The starting design was an antibody Fv, with heavy (HC) and light (LC) variable domains, directed at the bacterial quinol monooxygenase YgiN.

Target sequence: MKTMNNTIHIVVELVAQEGKFDEMKDIFSELASATREEKGVISYSFIEDENRKNTLLSVEEWQDEESEKKHWDTPHLKSALKKANEVFASEPIVHKGKKII

Starting design: VH: QVQLQQSGPRLVRPSQTLSLTCAISGDSGSEGFVYWSWIRQSPSRGLEWLGRTMVRASGLNDYAVSVKSRITVNPDTSRNQFTLQLNSVTPEDTALYYCARTLSASEGGERRLRVYWGQGTLVTVSS VL: QSALTQPASVSGSPGQSITISCTGTSSDVGKLKNVNWYQQHPDKAPKVLLYEDSKRPSGVSSRFSGSKSGNTASLTISGLQAEDQADYHCSSRVKGEPRVFGGGTKLTVL

Co-folded model of the target and the binder:
């Protein structure tokens, strides 16, 4: 891993329909396994939000912006999003930033 | 400011393909779940959602069942524009067509929906 | 007809409150999800008033409020003003369709 000021940090808020949270977790567990094999991923995990029902947060670190952009064209992300469309309660929200602390 | 400018023919003959273009300016558009959509409006049917494409994930399209067999929404992210193609049109496809851009964003810890609309294009289908 | 039914028209006087309903037309429509409300003045594109059943975008007055129970959603406009005279549309995700609109409601402020 190279020393980078270009590292991309992402959090995605994902909210499932009532009764669909376990399905959503399964979809994104499979996505995480495939995503961790991508060349430019540093870390890729999902945490359960303790304060909001049916809510997952992705916590992602990418080597650079190009790697994160290529992720959006992968078959495993497209497959996951197609399945997740049936279980999302609302559109996901993406937070993109840089690490400062 | 985000602006959507529509273009395309206003008269289309029955059985032909209706094709409209929506060009987007002022949009940094690449960071989230951004959708580009087509909606139409007529006196007899009111507003009708036709379909959308997810900008960052090409090929992820959703279409209304009533037009699913005839519609294609094609993004061109290099030109920051997208097209509607509606095949085999009939006079029932006469309508005011709108394009739209939708983003869900977090503002001050609250989800906020931002929707921008094109100016509308009245398309008449007749011989 | 649309999968969602709205009254064709409603009216009220300045200062009054009115409510516009949006109801799934059959049990096959299922539960309404992610209901949006739109205001449309003549010759203008629709404008989002409410989304996700009851949330207001920036710049939308708190006089507009929304609620939902089962397959019925409601838009309430309090303190009616002359500029509220417009068409109002609901939309929802329903079973089998990504998004459908109601037929629209013409609000007249008398």
């Amino acid at each position: 891993m190279k020393t980078m000021n270009n590292t991309i940090h992402i959090v995605v808020e994902l909210v499932a329909q009532e009764g669909k949270f376990d399905e959503m977790k399964d979809i994104f567990s499979e996505l995480a396994s495939a995503t961790r094999e991508e060349k430019g991923v540093i870390s890729y995990s999902f945490i359960e939000d303790e304060n909001r029902k049916n809510t997952l947060l992705s916590v992602e670190e990418w080597q650079d912006e190009e790697s994160e952009k290529k992720h959006w064209d992968t078959p495993h992300l497209k497959s996951a999003l197609k399945k997740a469309n049936e279980v999302f309660a609302s559109e996901p929200i993406v937070h993109k930033g840089k690490k400062i602390i | 400011q985000v602006q959507l400018q529509q273009s395309g023919p206003r008269l289309v003959r029955p059985s032909q393909t209706l094709s409209l273009t929506c060009a987007i300016s002022g949009d940094s558009g690449s960071e989230g779940f951004v959708y580009w959509s087509w909606i139409r409006q007529s006196p007899s049917r009111g507003l009708e959602w036709l379909g959308r494409t997810m900008v960052r994930a090409s090929g992820l399209n959703d279409y209304a069942v009533s037009v699913k067999s005839r519609i294609t929404v094609n993004p061109d992210t290099s030109r920051n524009q997208f097209t509607l193609q509606l095949n085999s049109v009939t006079p029932e496809d006469t309508a005011l067509y709108y394009c739209a851009r939708t983003l869900s964003a977090s503002e001050g810890g609250e989800r906020r929906l931002r929707v921008y609309w094109g100016q509308g294009t009245l398309v008449t289908v007749s011989s | 007809q649309s999968a969602l039914t709205q009254p064709a028209s409603v009216s009220g006087s300045p200062g009054q409150s009115i409510t516009i309903s949006c109801t799934g037309t059959s049990s096959d429509v299922g539960k309404l999800k992610n209901v949006n409300w739109y205001q449309q003045h003549p010759d203008k594109a629709p404008k989002v008033l409410l989304y996700e059943d009851s949330k207001r975008p920036s710049g939308v007055s708190s006089r507009f409020s929304g609620s939902k129970s089962g397959n019925t959603a409601s838009l309430t406009i309090s303190g009616l003003q002359a500029e509220d005279q417009a068409d109002y549309h609901c939309s929802s995700r329903v079973k089998g369709e990504p998004r459908v609109f109601g037929g629209g409601t013409k609000l007249t402020v008398l």

All structures and binding effects described here were computed, not measured. Numbering runs sequentially along each chain and follows no antibody scheme.

The Fv sat across helices and strands of the target. HC F33 lay against a nonpolar patch, HC residues 54 to 60 faced the helices, and HC R111 reached target S90, E91 and I93. The LC touched target Q17, N85 and E86. This design was the first lead.

## Variant 1: HC F33E/R56N

HC F33 had packed against target W72, L81, P92 and V94, while HC R56 formed a salt bridge with target E68 and leaned on W72. The substitutions were predicted to render the binder far less potent, and the lead was kept. No reliable pose emerged. Placing a carboxylate on a nonpolar patch and removing an ion pair could each have been costly.

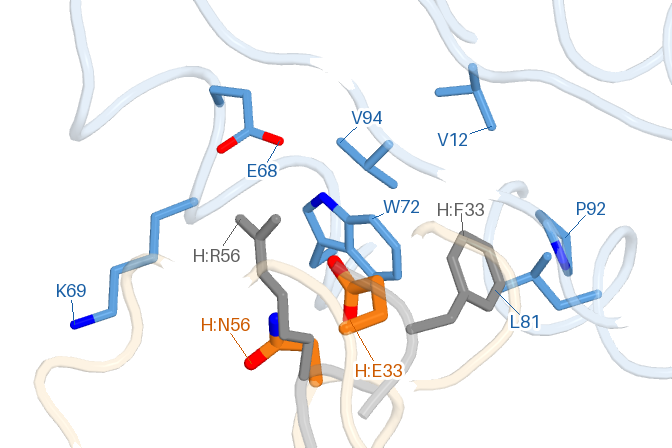
HC F33E/R56N laid onto the earlier pose near target E68, W72, L81 and V94, with old side chains gray, new ones orange and target residues blue. Only one of the repeated predictions is pictured each time, with dashes for its possible hydrogen bonds; the text follows the consensus of the predictions, so the two can differ.

## Variant 2: HC S104F and LC E97G

HC S104, in CDR-H3, had only grazed target E91, P92 and I93, and LC E97 had no lasting contact. Applied to the current lead, the pair favored predicted binding and was carried forward. HC F104 packed against target E91 and I93, probably burying surface that serine left exposed. The LC G96 backbone gained a hydrogen bond to target E86, so the new glycine next door may also have helped.

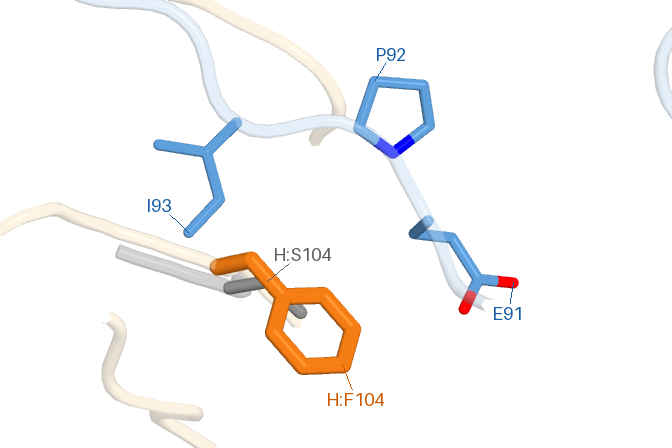
HC S104F beside target E91, P92 and I93.

## Variant 3: HC S58Y/A105F and LC R93V

HC S58 had hydrogen-bonded to target K78, and LC R93 to target N85, while HC A105 brushed target I93. With these substitutions, affinity was expected to decrease, and the lead stood. Neither HC Y58 nor LC V93 held a contact, and HC F105 touched little more than alanine had. The lost hydrogen bonds were the likely cost.

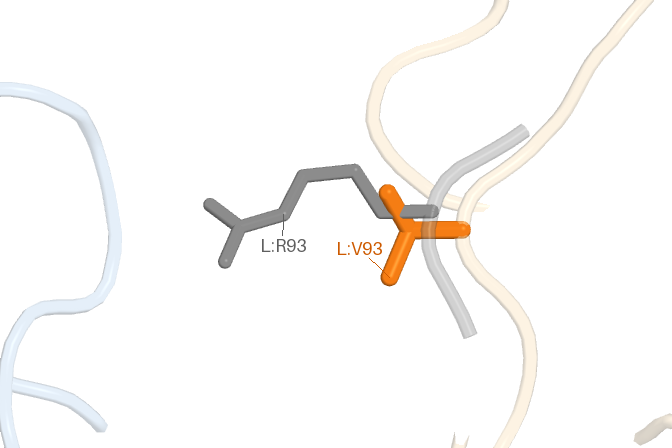
LC R93V, with the old binder laid onto the new pose and no target residue near enough to draw.

## Variant 4: HC G29I/F104V

HC G29, in CDR-H1, had made no persistent contact, whereas HC F104 rested on target E91 and I93. This pair greatly weakened modelled affinity and was discarded. Valine packed only against target I93, and a salt bridge between HC E31 and target K96 disappeared. Both the shorter side chain and a disturbed CDR-H1 loop may have contributed.

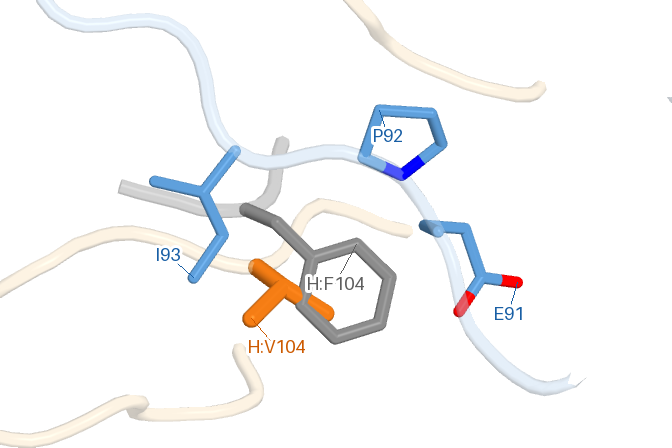
HC F104V beside target E91, P92 and I93.

## Variant 5: HC L60F and LC R93A

HC L60 had lain against target K78 and L81, and LC R93 had bonded to target N85. The substitutions made the binder less potent in the model, so the lead was unchanged. HC F60 additionally reached target K82, but LC A93 lost touch with the target. As in variant 3, removing the arginine's hydrogen bonds was a plausible cause.

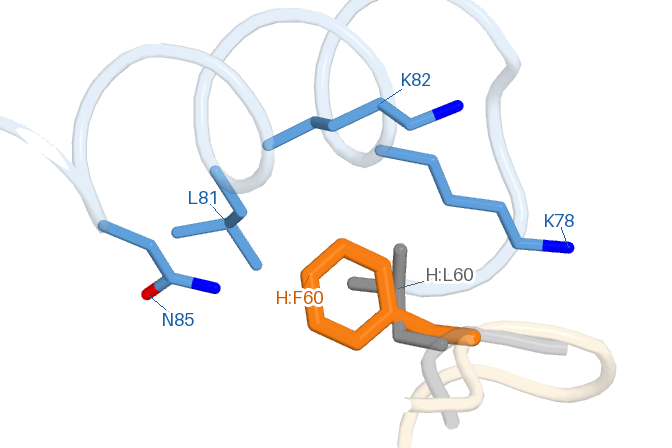
HC L60F among target K78, L81, K82 and N85.

## Variant 6: HC A57W/F104H

HC A57 had skimmed target W72 and K78, and HC F104 had covered target E91 and I93. In the current lead, the pair was computed to disfavor binding strongly and was dropped. HC W57 packed against target W72 and L81, and histidine kept both of phenylalanine's partners, so packing alone did not explain the result. Histidine's polarity may have mattered, as may the renewed loss of the salt bridge from HC E31 to target K96.

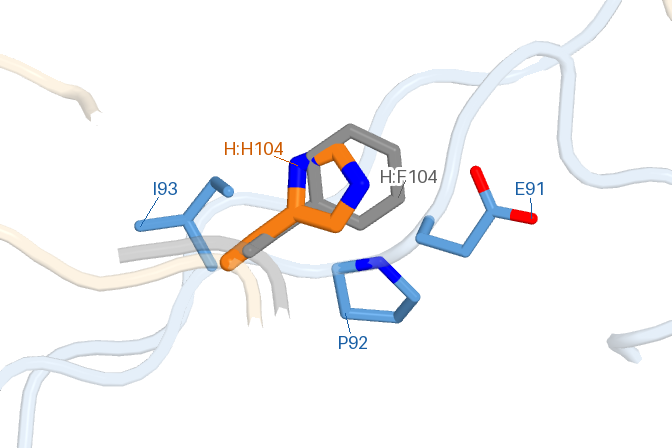
HC F104H beside target E91, P92 and I93.

## Variant 7: HC F104L and LC G96P

The phenylalanine on target E91 and I93 was replaced again, along with the glycine whose backbone bonded to target E86. Affinity was predicted to stay about the same, and the lead was retained. Leucine preserved the packing, while proline, which lacks a backbone NH, lost the hydrogen bond. A sizeable nonpolar side chain apparently sufficed at HC 104, even without a ring.

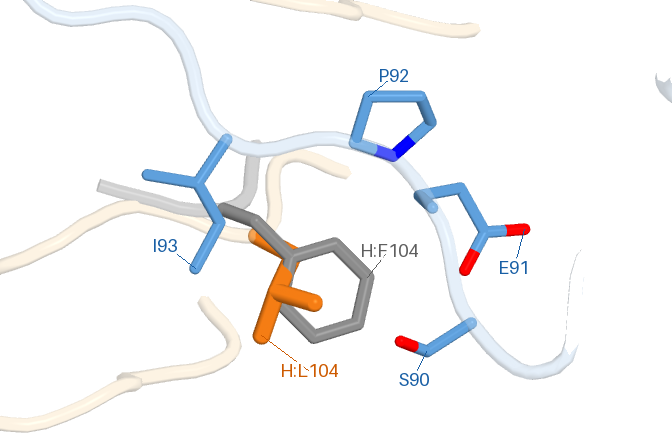
HC F104L beside target S90, E91, P92 and I93.

## Variant 8: HC F33A and LC G97R

HC F33 had occupied the patch of target W72, L81, P92 and V94, while LC G97 had no regular partner. These substitutions sharply weakened predicted affinity and were not kept. The model could not place the binder with confidence. Loss of the ring seemed the likelier cause, since a methyl group cannot span that patch, although the arginine was not tested alone.

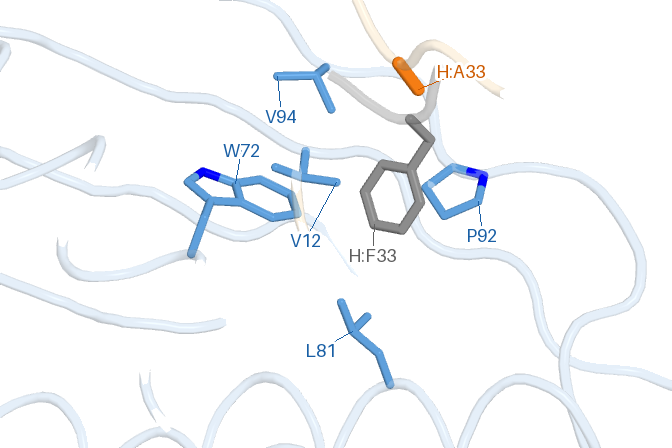
HC F33A facing target W72, L81, P92 and V94.

## Variant 9: HC S58N/F104G

HC S58 had bonded to target K78 through both backbone and side chain, and HC F104 had packed against target E91 and I93. The pair was expected to leave the binder less potent than the current lead, which stayed. Asparagine kept only the backbone bond, and glycine made no stable contact, probably leaving the strand uncovered. The setback was milder than in variants 4 and 6, hinting that HC G29I and A57W had carried costs of their own.

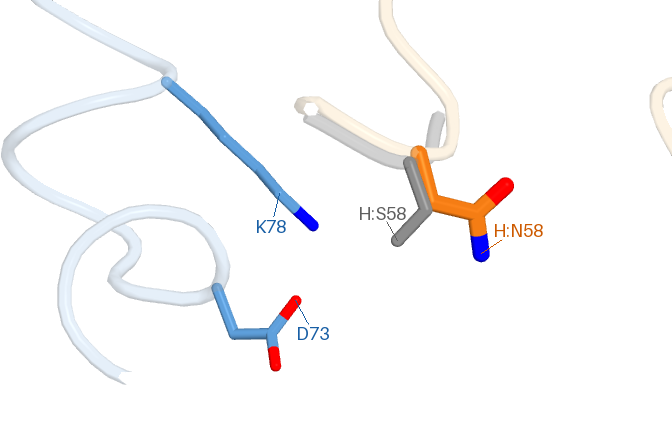
HC S58N near target D73 and K78.

## Variant 10: HC M54L/L60V

In CDR-H2, HC M54 had rested on target W72 and L81, and HC L60 on target K78 and L81. Together the substitutions favored modelled binding, and the variant became the current lead. HC L54 touched its neighbors only lightly, HC V60 added target K82, and HC Y35 regained packing against target E91. The shorter side chains may have let the loop settle differently, but hydrogen bonds were also lost, and the contacts gave no clear explanation.

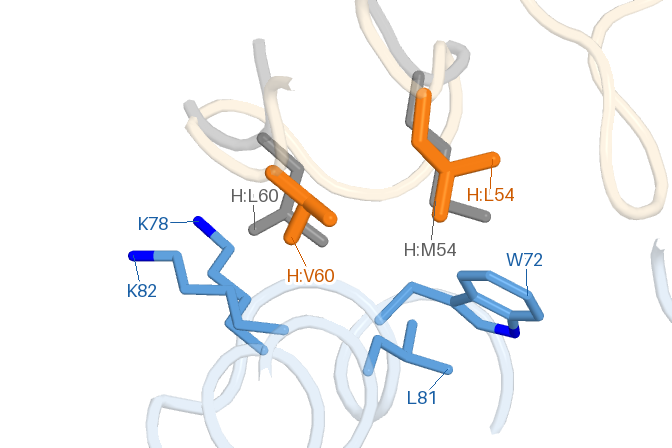
HC M54L/L60V near target W72, K78, L81 and K82.

## Variant 11: HC L54W/R56L/A57R

HC L54 and A57 had made glancing contacts around target W72 and L81, and HC R56 had engaged target E68 and W72. With all three replaced, computed affinity fell steeply, and the lead held. No dependable pose was found. Crowding by tryptophan, the missing salt bridge and a new positive charge near target K78 were all possible causes.

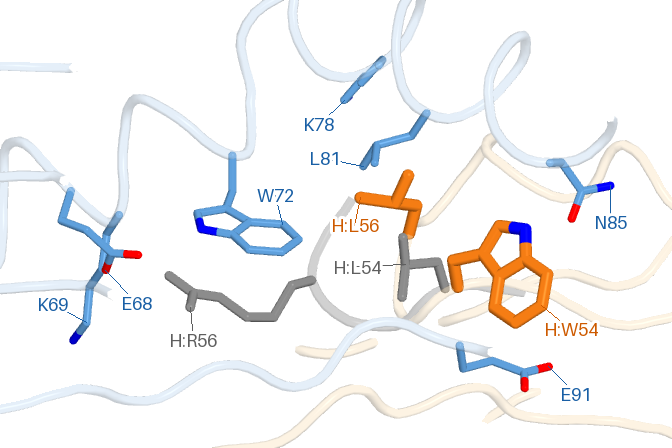
HC L54W/R56L laid onto the earlier pose near target E68, W72, K78 and L81.

## Variant 12: HC F33Y/R56M

HC F33 had covered the nonpolar patch, and HC R56 had paired with target E68 while lying on W72. The substitutions greatly weakened predicted affinity and were set aside. Tyrosine and methionine kept the packing partners, but the salt bridge to target E68 vanished, as did that from HC E31 to target K96. This suggested that packing could not replace charge pairing, though burying the tyrosine hydroxyl may also have hurt.

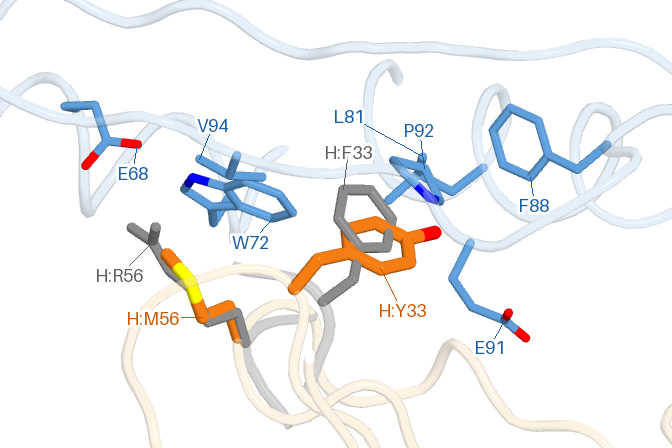
HC F33Y/R56M near target E68, W72, L81, P92 and V94.

## Variant 13: HC F33Y/R56Y

The same two residues, one on the nonpolar patch and the other on target E68 and W72, both became tyrosine. The binder was predicted to be far less potent than the current lead, which remained. This time the pose was uncertain. Since only HC 56 differed from variant 12, a rigid ring probably fitted there less readily than flexible methionine.

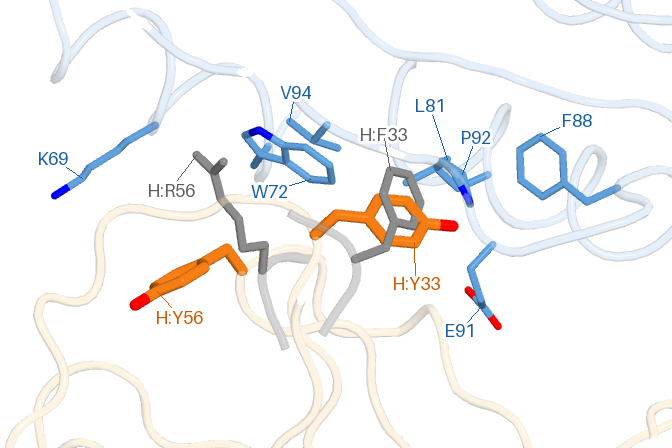
HC F33Y/R56Y near target K69, W72, L81, P92 and V94.

## Variant 14: HC L54A/A57S/F104P

HC L54 and A57 had lightly touched the target helices, and HC F104 had packed against target E91. Applied to the current lead, the set strongly disfavored computed binding and was rejected. HC S57 gained a hydrogen bond to the backbone of target W72, but HC A54 lost contact and HC P104 merely grazed target P92. Reduced packing, perhaps with a proline-distorted CDR-H3, probably outweighed the new bond.

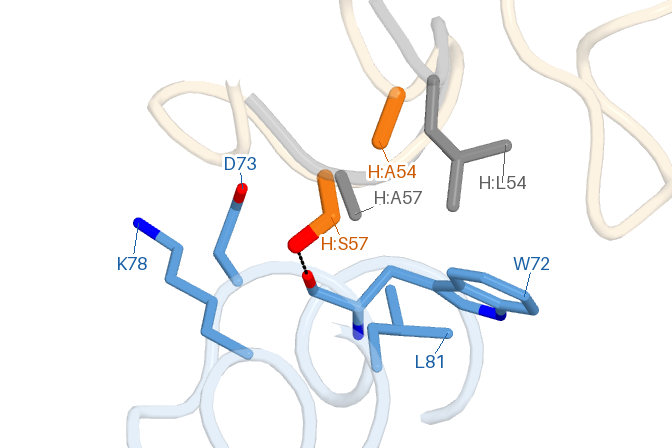
HC L54A/A57S near target W72, D73, K78 and L81.

## Variant 15: HC S58E/A105I and LC P98I

HC S58 had held target K78 through a backbone hydrogen bond, HC A105 had brushed target I93, and LC P98 had no sustained contact. With these substitutions, affinity was expected to increase, and all were kept. Their own contacts hardly changed, but LC N34 and E52 gained hydrogen bonds to target S90. Removing the proline may have let the LC shift, and glutamate may have suited the nearby target lysines, but no single substitution could be credited.

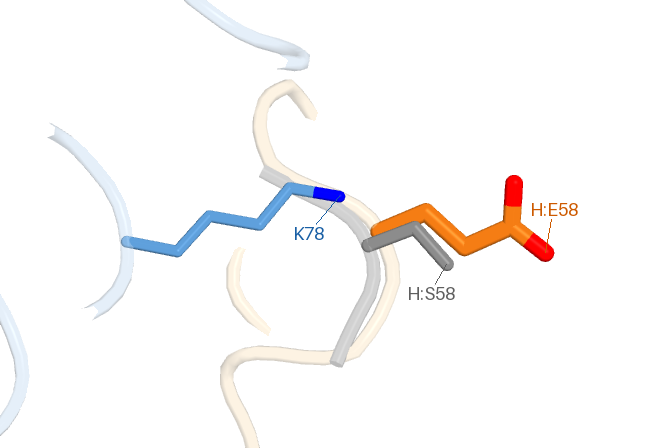
HC S58E beside target K78.

## The resulting design

Variant 15 was the best overall, with far better predicted binding than the start. It carried HC M54L/S58E/L60V/S104F/A105I and LC E97G/P98I.

Final design: VH: QVQLQQSGPRLVRPSQTLSLTCAISGDSGSEGFVYWSWIRQSPSRGLEWLGRTLVRAEGVNDYAVSVKSRITVNPDTSRNQFTLQLNSVTPEDTALYYCARTLFISEGGERRLRVYWGQGTLVTVSS VL: QSALTQPASVSGSPGQSITISCTGTSSDVGKLKNVNWYQQHPDKAPKVLLYEDSKRPSGVSSRFSGSKSGNTASLTISGLQAEDQADYHCSSRVKGGIRVFGGGTKLTVL

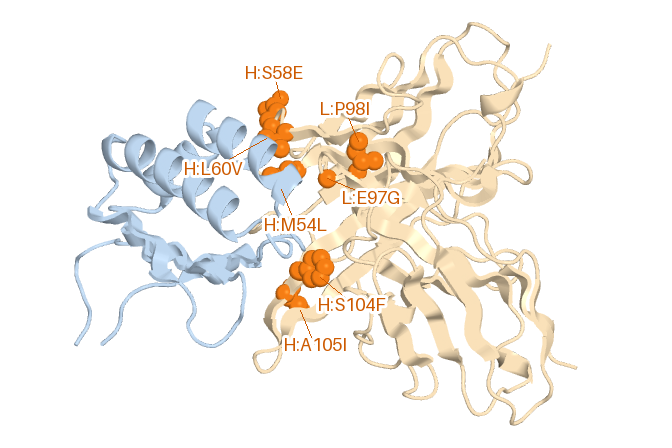
The whole final complex, with the target pale blue, the binder pale orange and side chains that differ from the start as orange spheres.

## What the target wanted

Because substitutions always came in groups, preferences at single positions remained inferences. The predictions favored two nonpolar anchors: phenylalanine at HC 33, on target W72, L81, P92 and V94, and phenylalanine or leucine at HC 104, on target E91 and I93. Modest aliphatic side chains at HC 54 and 60 suited the helices.

Around these, the predictions favored polar partners: HC R56 for target E68, HC E31 for target K96 and LC R93 for target N85. HC R52 and R111, never substituted, formed salt bridges with target E91 and E13, respectively.

The predictions argued against shrinking HC 33 or making it more polar, removing arginine from HC 56 or LC 93, adding bulky residues at HC 54 or 57, and placing a small, polar or proline residue at HC 104.